# Shaping a minibinder for a stress-response A/B barrel protein

The target is a bacterial stress-response A/B barrel domain-containing protein, possibly represented here by a single domain.

Target sequence: MVRHIVFMKFPDFSLAQIAKEKLLSMKDNIEVLQDIEVGIDFSRSERSYDLALVTTFASKEDLEAYRIHPYHQNEIVAWLKKQGTETKVVDYEI

Starting minibinder, 88 residues: SNAEEEEARRLAREAHQRVLLIMIREFQRLERDEGVEDKEEIKRRVKALGMRKFREMMAELKTGRMRELLAKYAEGFDESVDLLMFDV

This is the structural model for those sequences.
Amino acid sequence: MVRHIVFMKFPDFSLAQIAKEKLLSMKDNIEVLQDIEVGIDFSRSERSYDLALVTTFASKEDLEAYRIHPYHQNEIVAWLKKQGTETKVVDYEI
Amino acid sequence: SNAEEEEARRLAREAHQRVLLIMIREFQRLERDEGVEDKEEIKRRVKALGMRKFREMMAELKTGRMRELLAKYAEGFDESVDLLMFDV
């Protein structure tokens, strides 16, 4: 199994709640997505990003399918990019 | 004709997905295996590969309808590369 974690920072923190709702909607629209968790940072320190996305896939091939999935591309990635979202990513096997 | 139109759209979606898969694998190869750090260079090379594969698929298609559908997907390659490189 593979875990894909993304930390996000927005130009305006209020975007985090909207982003969370959009990200959680992937569960019902992307079959290869096994598990999803989205959390909004509560510490608000200088070190903090605004939101964490935690996703789980059965394989690296399923992560590839997620990346090119039309829902992910057109409904999620396009919107986040338009908002000027900054991302950092870690992918690992479990 | 609705069945013919649906089949043409299905084939176009499959072709688009195949090109995107080729592009993301080349992205990963350039970063991981060749260690390319210049993101603009990665974009140029991934786009060039995607366009080449798309033209090869167009040459294999014998009908103008299928070529028209694939050409519409080709118009968005710059954005497709940008979206593939935006990790979410």

The site combines a largely helical stretch of the target, from E64 to K81, with loop residue T85 and strand residues including H4, T87 and V89. The binder meets it with helix 1, helix 3 and a C-terminal tail. Edited residues always belong to the binder, and the partners they touch belong to the target.

All structures and binding changes described here are computational predictions, not experimental observations.

## 1. L20I

L20, in helix 1, rests against target I68. Can its isomer isoleucine do the same job?

Result: The design comes out behind the start in the prediction. It has no reliable modelled placement, so its contacts are unknown. Branching close to the backbone may suit this helical position less well.

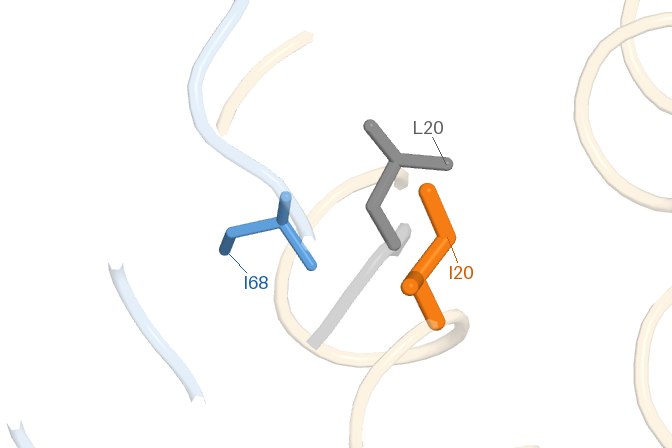
L20I beside target I68, with the old side chain gray, the new one orange and the target residue blue. Each close-up shows one of several predicted models, with close polar atoms joined by dashes; a bond that most other predictions lack is treated as absent in the text.

## 2. L83Q and F86R

L83, in helix 3, touches target V77 and A78, while F86 in the tail covers V77, L80, K81, T85 and T87. What happens with glutamine and arginine in their places?

Result: The pair brings a predicted loss against the start, and the binder's position becomes uncertain. Polar side chains probably match this largely nonpolar patch poorly, though neither edit is tested alone.

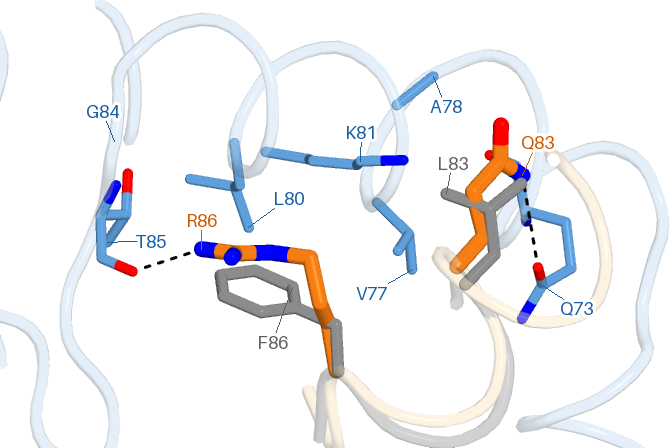
L83Q and F86R with target residues including V77, A78, L80 and K81.

## 3. L84R

L84, in helix 3, only grazes target R67, I68 and Q73. How does a long, positively charged arginine fare here?

Result: Relative to the start, the edit is predicted to destabilize the complex. No dependable arrangement emerges, so repulsion from target R67 is only a possible explanation.

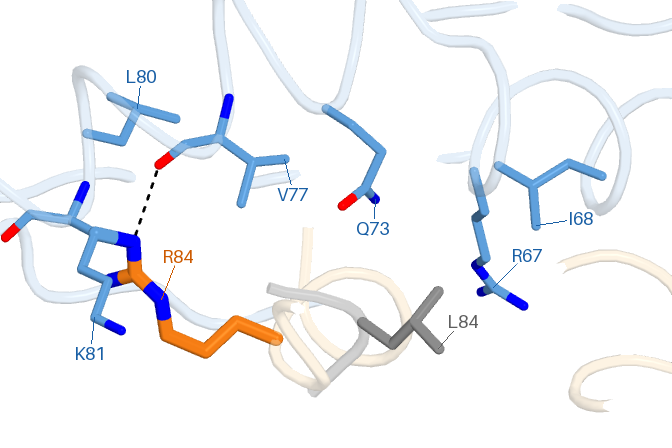
L84R with target residues including R67, I68 and Q73.

## 4. Q17L and F86L

Q17, in helix 1, brushes target I68 and P70, and F86 lies on the patch around V77 and L80. What does leucine do at both positions?

Result: This design falls behind the start in the prediction. Its docking is too uncertain for contacts to explain the loss or assign it to either edit.

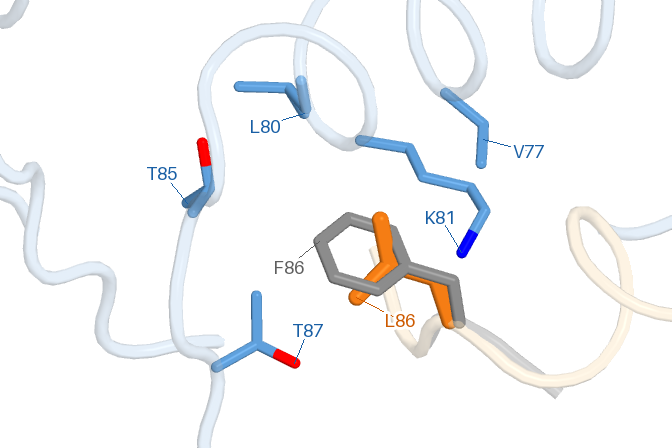
F86L with target V77, L80, K81, T85 and T87.

## 5. Q17W

Q17 makes only glancing contact with target I68 and P70. What follows when it becomes a bulky tryptophan?

Result: There is a predicted loss, and the start remains the running best. The binder cannot be placed reliably, though the large ring may be hard to accommodate here.

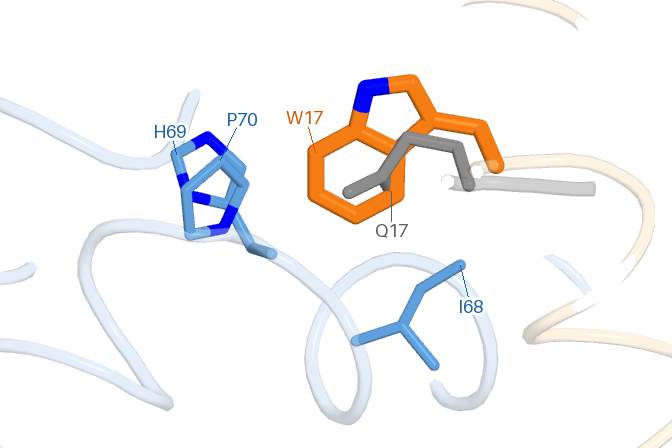
Q17W with target I68, H69 and P70.

## 6. I24L and F86M

I24, in helix 1, leans on target R67, while F86 contacts V77, L80, K81, T85 and T87. How do leucine and methionine compare?

Result: The pair gives a large predicted gain and becomes the running best. L24 reaches target E64 and I68 as well as R67, and M86 keeps the old partners except T87. Elsewhere, binder Q17 settles against P70 and binder V88 against H72, while binder L21 leaves I68.

Leucine generally suits helices better than isoleucine, and flexible methionine may follow the target's surface better than a rigid ring. Either edit, or both, could be responsible.

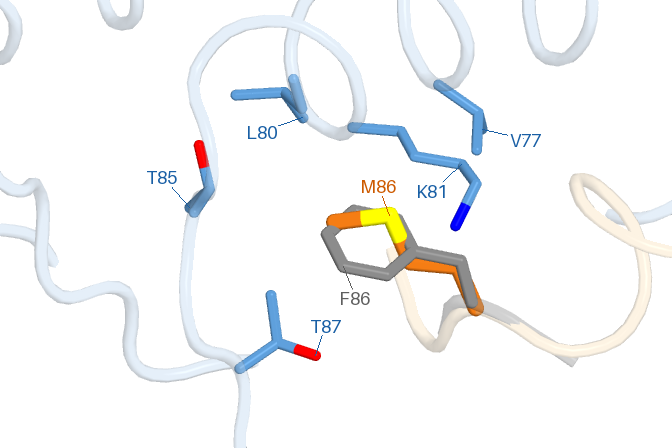
F86M with target V77, L80, K81, T85 and T87.

## 7. F54A

F54, in helix 2, has no lasting contact with the target. Does trimming it to alanine matter?

Result: The edit is predicted to stabilize the complex and joins the running best. A54 makes no steady contact either, so the interface does not explain the gain. An effect on the packing of the binder's own helices is possible.

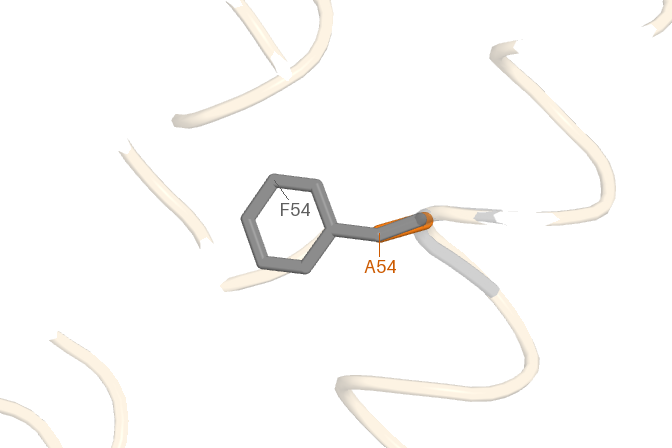
F54A, with no target residue near enough to be drawn.

## 8. D82Y and V88Y

D82, in helix 3, touches target K81. The terminal V88 nestles against H72, V77 and L80, and its backbone hydrogen-bonds to H4, Y66 and H72. What if both become tyrosine?

Result: The design comes out far behind the running best in the prediction. Y82 still touches K81, while Y88 gains T87 but loses both its packing and its hydrogen bond with H72.

Binder M86 parts from L80 and T85, and binder D87 loses its backbone bond to T87 and approaches the like-charged target D91. A large terminal ring may displace the tail, although D82Y could contribute.

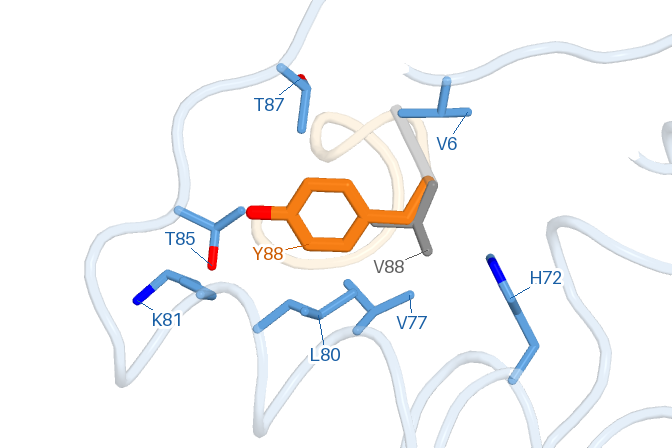
V88Y with target residues including H72, V77, L80 and T87.

## 9. M86W and V88L

M86 lies across target V77, L80, K81 and T85, and V88 sits against H72, V77 and L80. How does the tail respond to the larger tryptophan and leucine?

Result: A large predicted loss follows relative to the running best. W86 keeps the same partners, and L88 retains its backbone bonds but trades packing against H72 for T87. Binder D87 touches R67, loses its bond to T87 and nears target D91, while binder D82 leaves K81. The extra bulk plausibly shifts the tail.

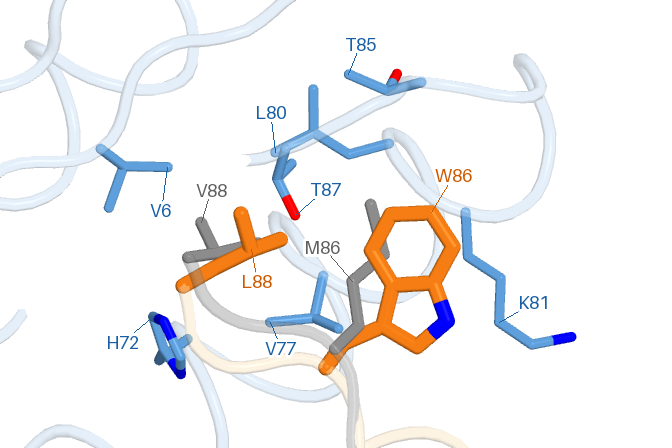
M86W and V88L with target residues including H72, V77, L80 and T87.

## 10. L21K and V88L

L21, in helix 1, contacts the acidic target E64, while V88 occupies the hollow by H72, V77 and L80. What comes of pairing lysine at 21 with leucine at 88?

Result: In the prediction, the design ends up behind the running best. K21 touches E64 without forming a salt bridge. L88 reaches M8 and T87 but no longer packs against H72, and binder M86 loses T85.

Binder D87 again meets R67, loses its bond to T87 and approaches target D91. This recurring pattern suggests that a larger residue at 88 disturbs its neighbour.

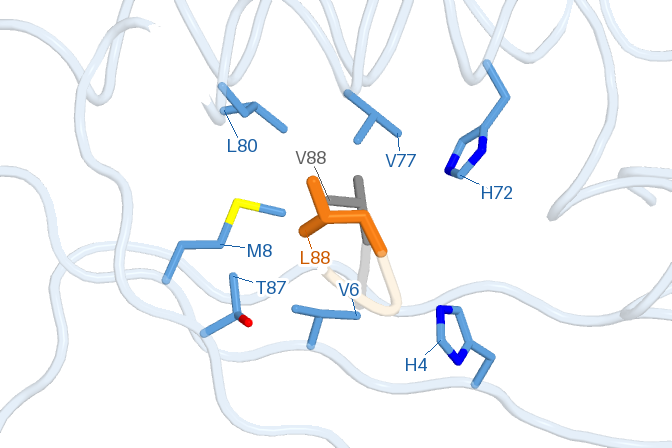
V88L with target residues including M8, H72, V77 and T87.

## 11. L21F and V88A

L21 rests on target E64, and the V88 side chain meets H72, V77 and L80. What if the first grows to phenylalanine and the second shrinks to alanine?

Result: The edits are predicted to destabilize the complex greatly compared with the running best. F21 still contacts E64. A88 preserves the backbone hydrogen bonds but loses the side-chain packing. An underfilled hollow is a likely cause, though L21F may share the blame.

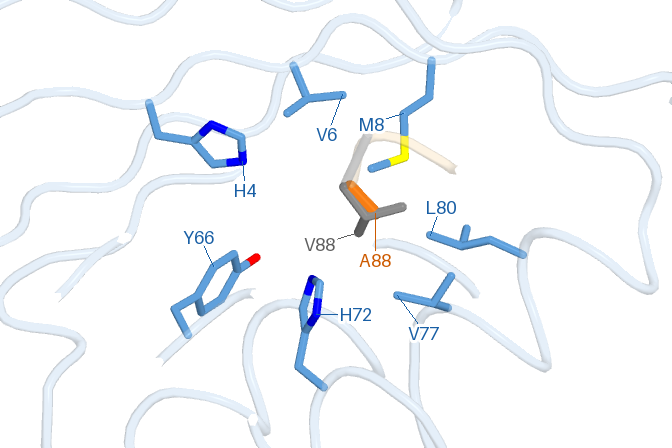
V88A with target residues including H4, Y66, H72, V77 and L80.

## 12. Q17V and R25M

In the running best, Q17 hydrogen-bonds to the backbone of target I68 and touches P70. R25, also in helix 1, forms a salt bridge with E64. How do valine and methionine perform instead?

Result: The predicted loss is large. V17 only skims I68, and M25 has no stable partner. Binder L21 moves from E64 to I68, and binder Q28 gains a hydrogen bond to E64. These adjustments apparently cannot replace the polar links that the new side chains are unable to make.

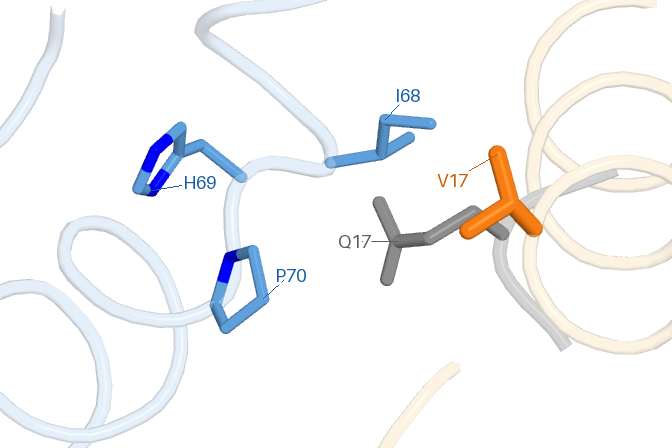
Q17V with target I68, H69 and P70.

## 13. R13F and F27I

In helix 1, R13 has no steady target partner and F27 just brushes target R67. What do phenylalanine at 13 and isoleucine at 27 change?

Result: The design comes out ahead in the prediction, and both edits enter the running best. F13 lies against target P70, while I27 makes no lasting contact. Aromatic rings often pack well against proline, which may explain the gain, but F27I could also matter.

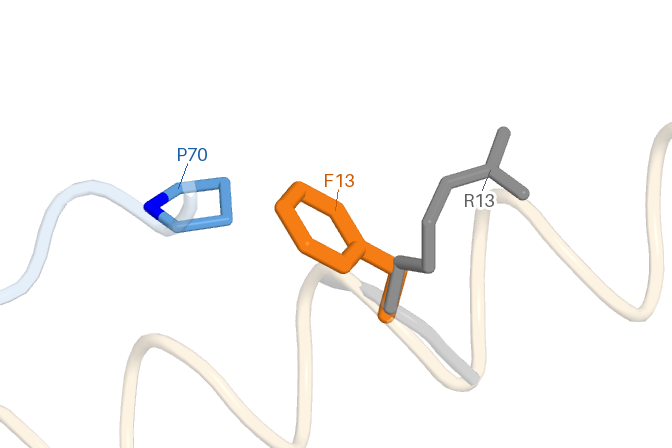
R13F beside target P70.

## 14. L21M

L21 sits against target E64. Does an unbranched methionine make a difference?

Result: The design is about level with the running best in the prediction, and the edit is not kept. M21 touches both E64 and I68, showing that an added contact need not bring a predicted gain.

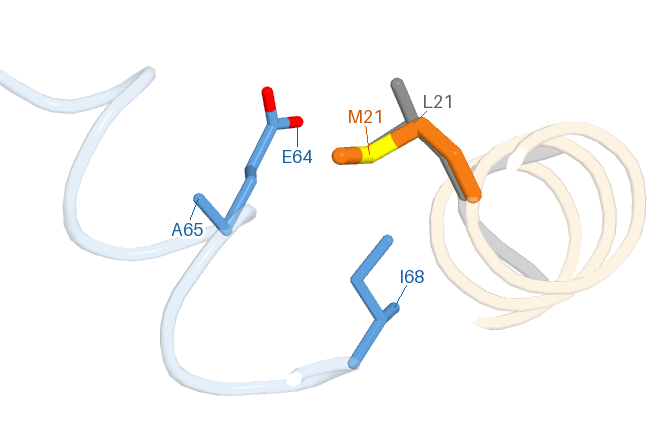
L21M with target E64, A65 and I68.

## 15. F13R and L83N

F13 contacts target P70, and L83 now spans Q73, V77, A78 and K81. What happens when 13 returns to arginine and 83 becomes asparagine?

Result: Against the running best, this is a predicted loss. R13 has no steady partner, and N83 retains only V77. Reduced nonpolar packing at either position could account for it.

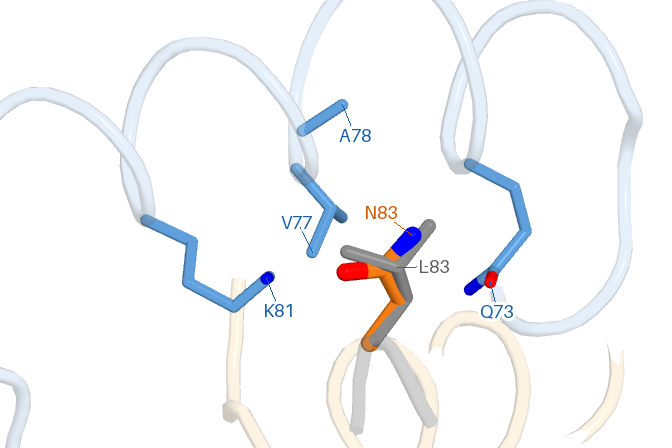
L83N with target Q73, V77, A78 and K81.

## 16. L20D and L83I

L20 leans on target I68, and L83 covers Q73, V77, A78 and K81. How do aspartate and isoleucine fare in these places?

Result: The prediction puts this design behind the running best. D20 keeps I68 and hydrogen-bonds to Q73, while I83 loses A78 and K81. Binder D82 gains a salt bridge with K81, but binder Q17 loses its bond to I68 and binder L84 its packing against Q73. The new polar links may not repay the lost contacts and the cost of placing a charge beside I68.

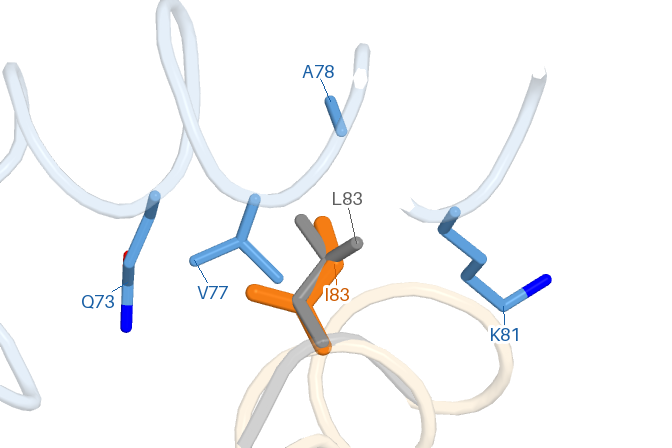
L83I with target Q73, V77, A78 and K81.

## 17. Q17M and L84A

Q17 hydrogen-bonds to the backbone of target I68. L84 now touches Q73 and makes a backbone hydrogen bond to R67. What is the effect of methionine at 17 and alanine at 84?

Result: The pair comes out far behind the running best in the prediction. M17 lies against I68 and P70 without the hydrogen bond, and A84 only grazes R67 and Q73. Binder L21 gains contact with I68. The lost bonds and the missing leucine bulk probably outweigh the added packing.

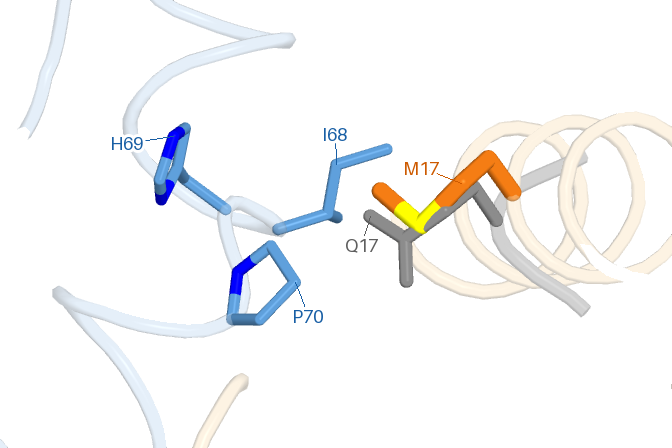
Q17M with target I68, H69 and P70.

## The best design and what the target wants

Design 13 is the best overall, far ahead of the start in the prediction and with a confidently modelled interface. It carries R13F, I24L, F27I, F54A and F86M.

Final sequence: SNAEEEEARRLAFEAHQRVLLIMLREIQRLERDEGVEDKEEIKRRVKALGMRKAREMMAELKTGRMRELLAKYAEGFDESVDLLMMDV

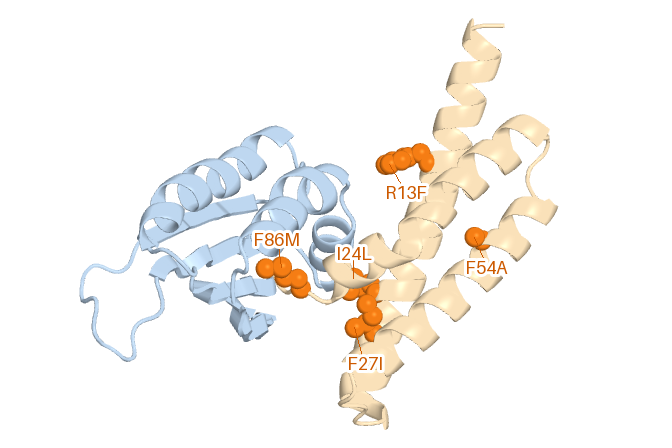
The final complex, with the target pale blue, the binder pale orange and side chains that differ from the start as orange spheres.

Along binder helix 1, the predictions favor nonpolar packing mixed with specific polar links. Aromatic F13 meets target P70, leucines at 20 and 24 cover the area around I68, Q17 bonds to the I68 backbone, and R25 pairs with E64. Position 21 accepts leucine or methionine. Away from the interface, alanine is favored over phenylalanine at 54.

In helix 3 and the tail, the predictions favor leucines at 83 and 84, flexible methionine at 86 over target V77 and L80, and compact valine at 88. This arrangement lets binder D87 form a salt bridge with target R67 and a backbone bond to T87, while the terminal backbone bonds to H4, Y66 and H72.

The predictions argue against enlarging or shrinking residue 88, putting polar side chains at 20, 83, 84 or 86, and making 17 or 25 nonpolar. Most of these preferences rest on paired edits, so they are firmer as a pattern than as verdicts on single residues.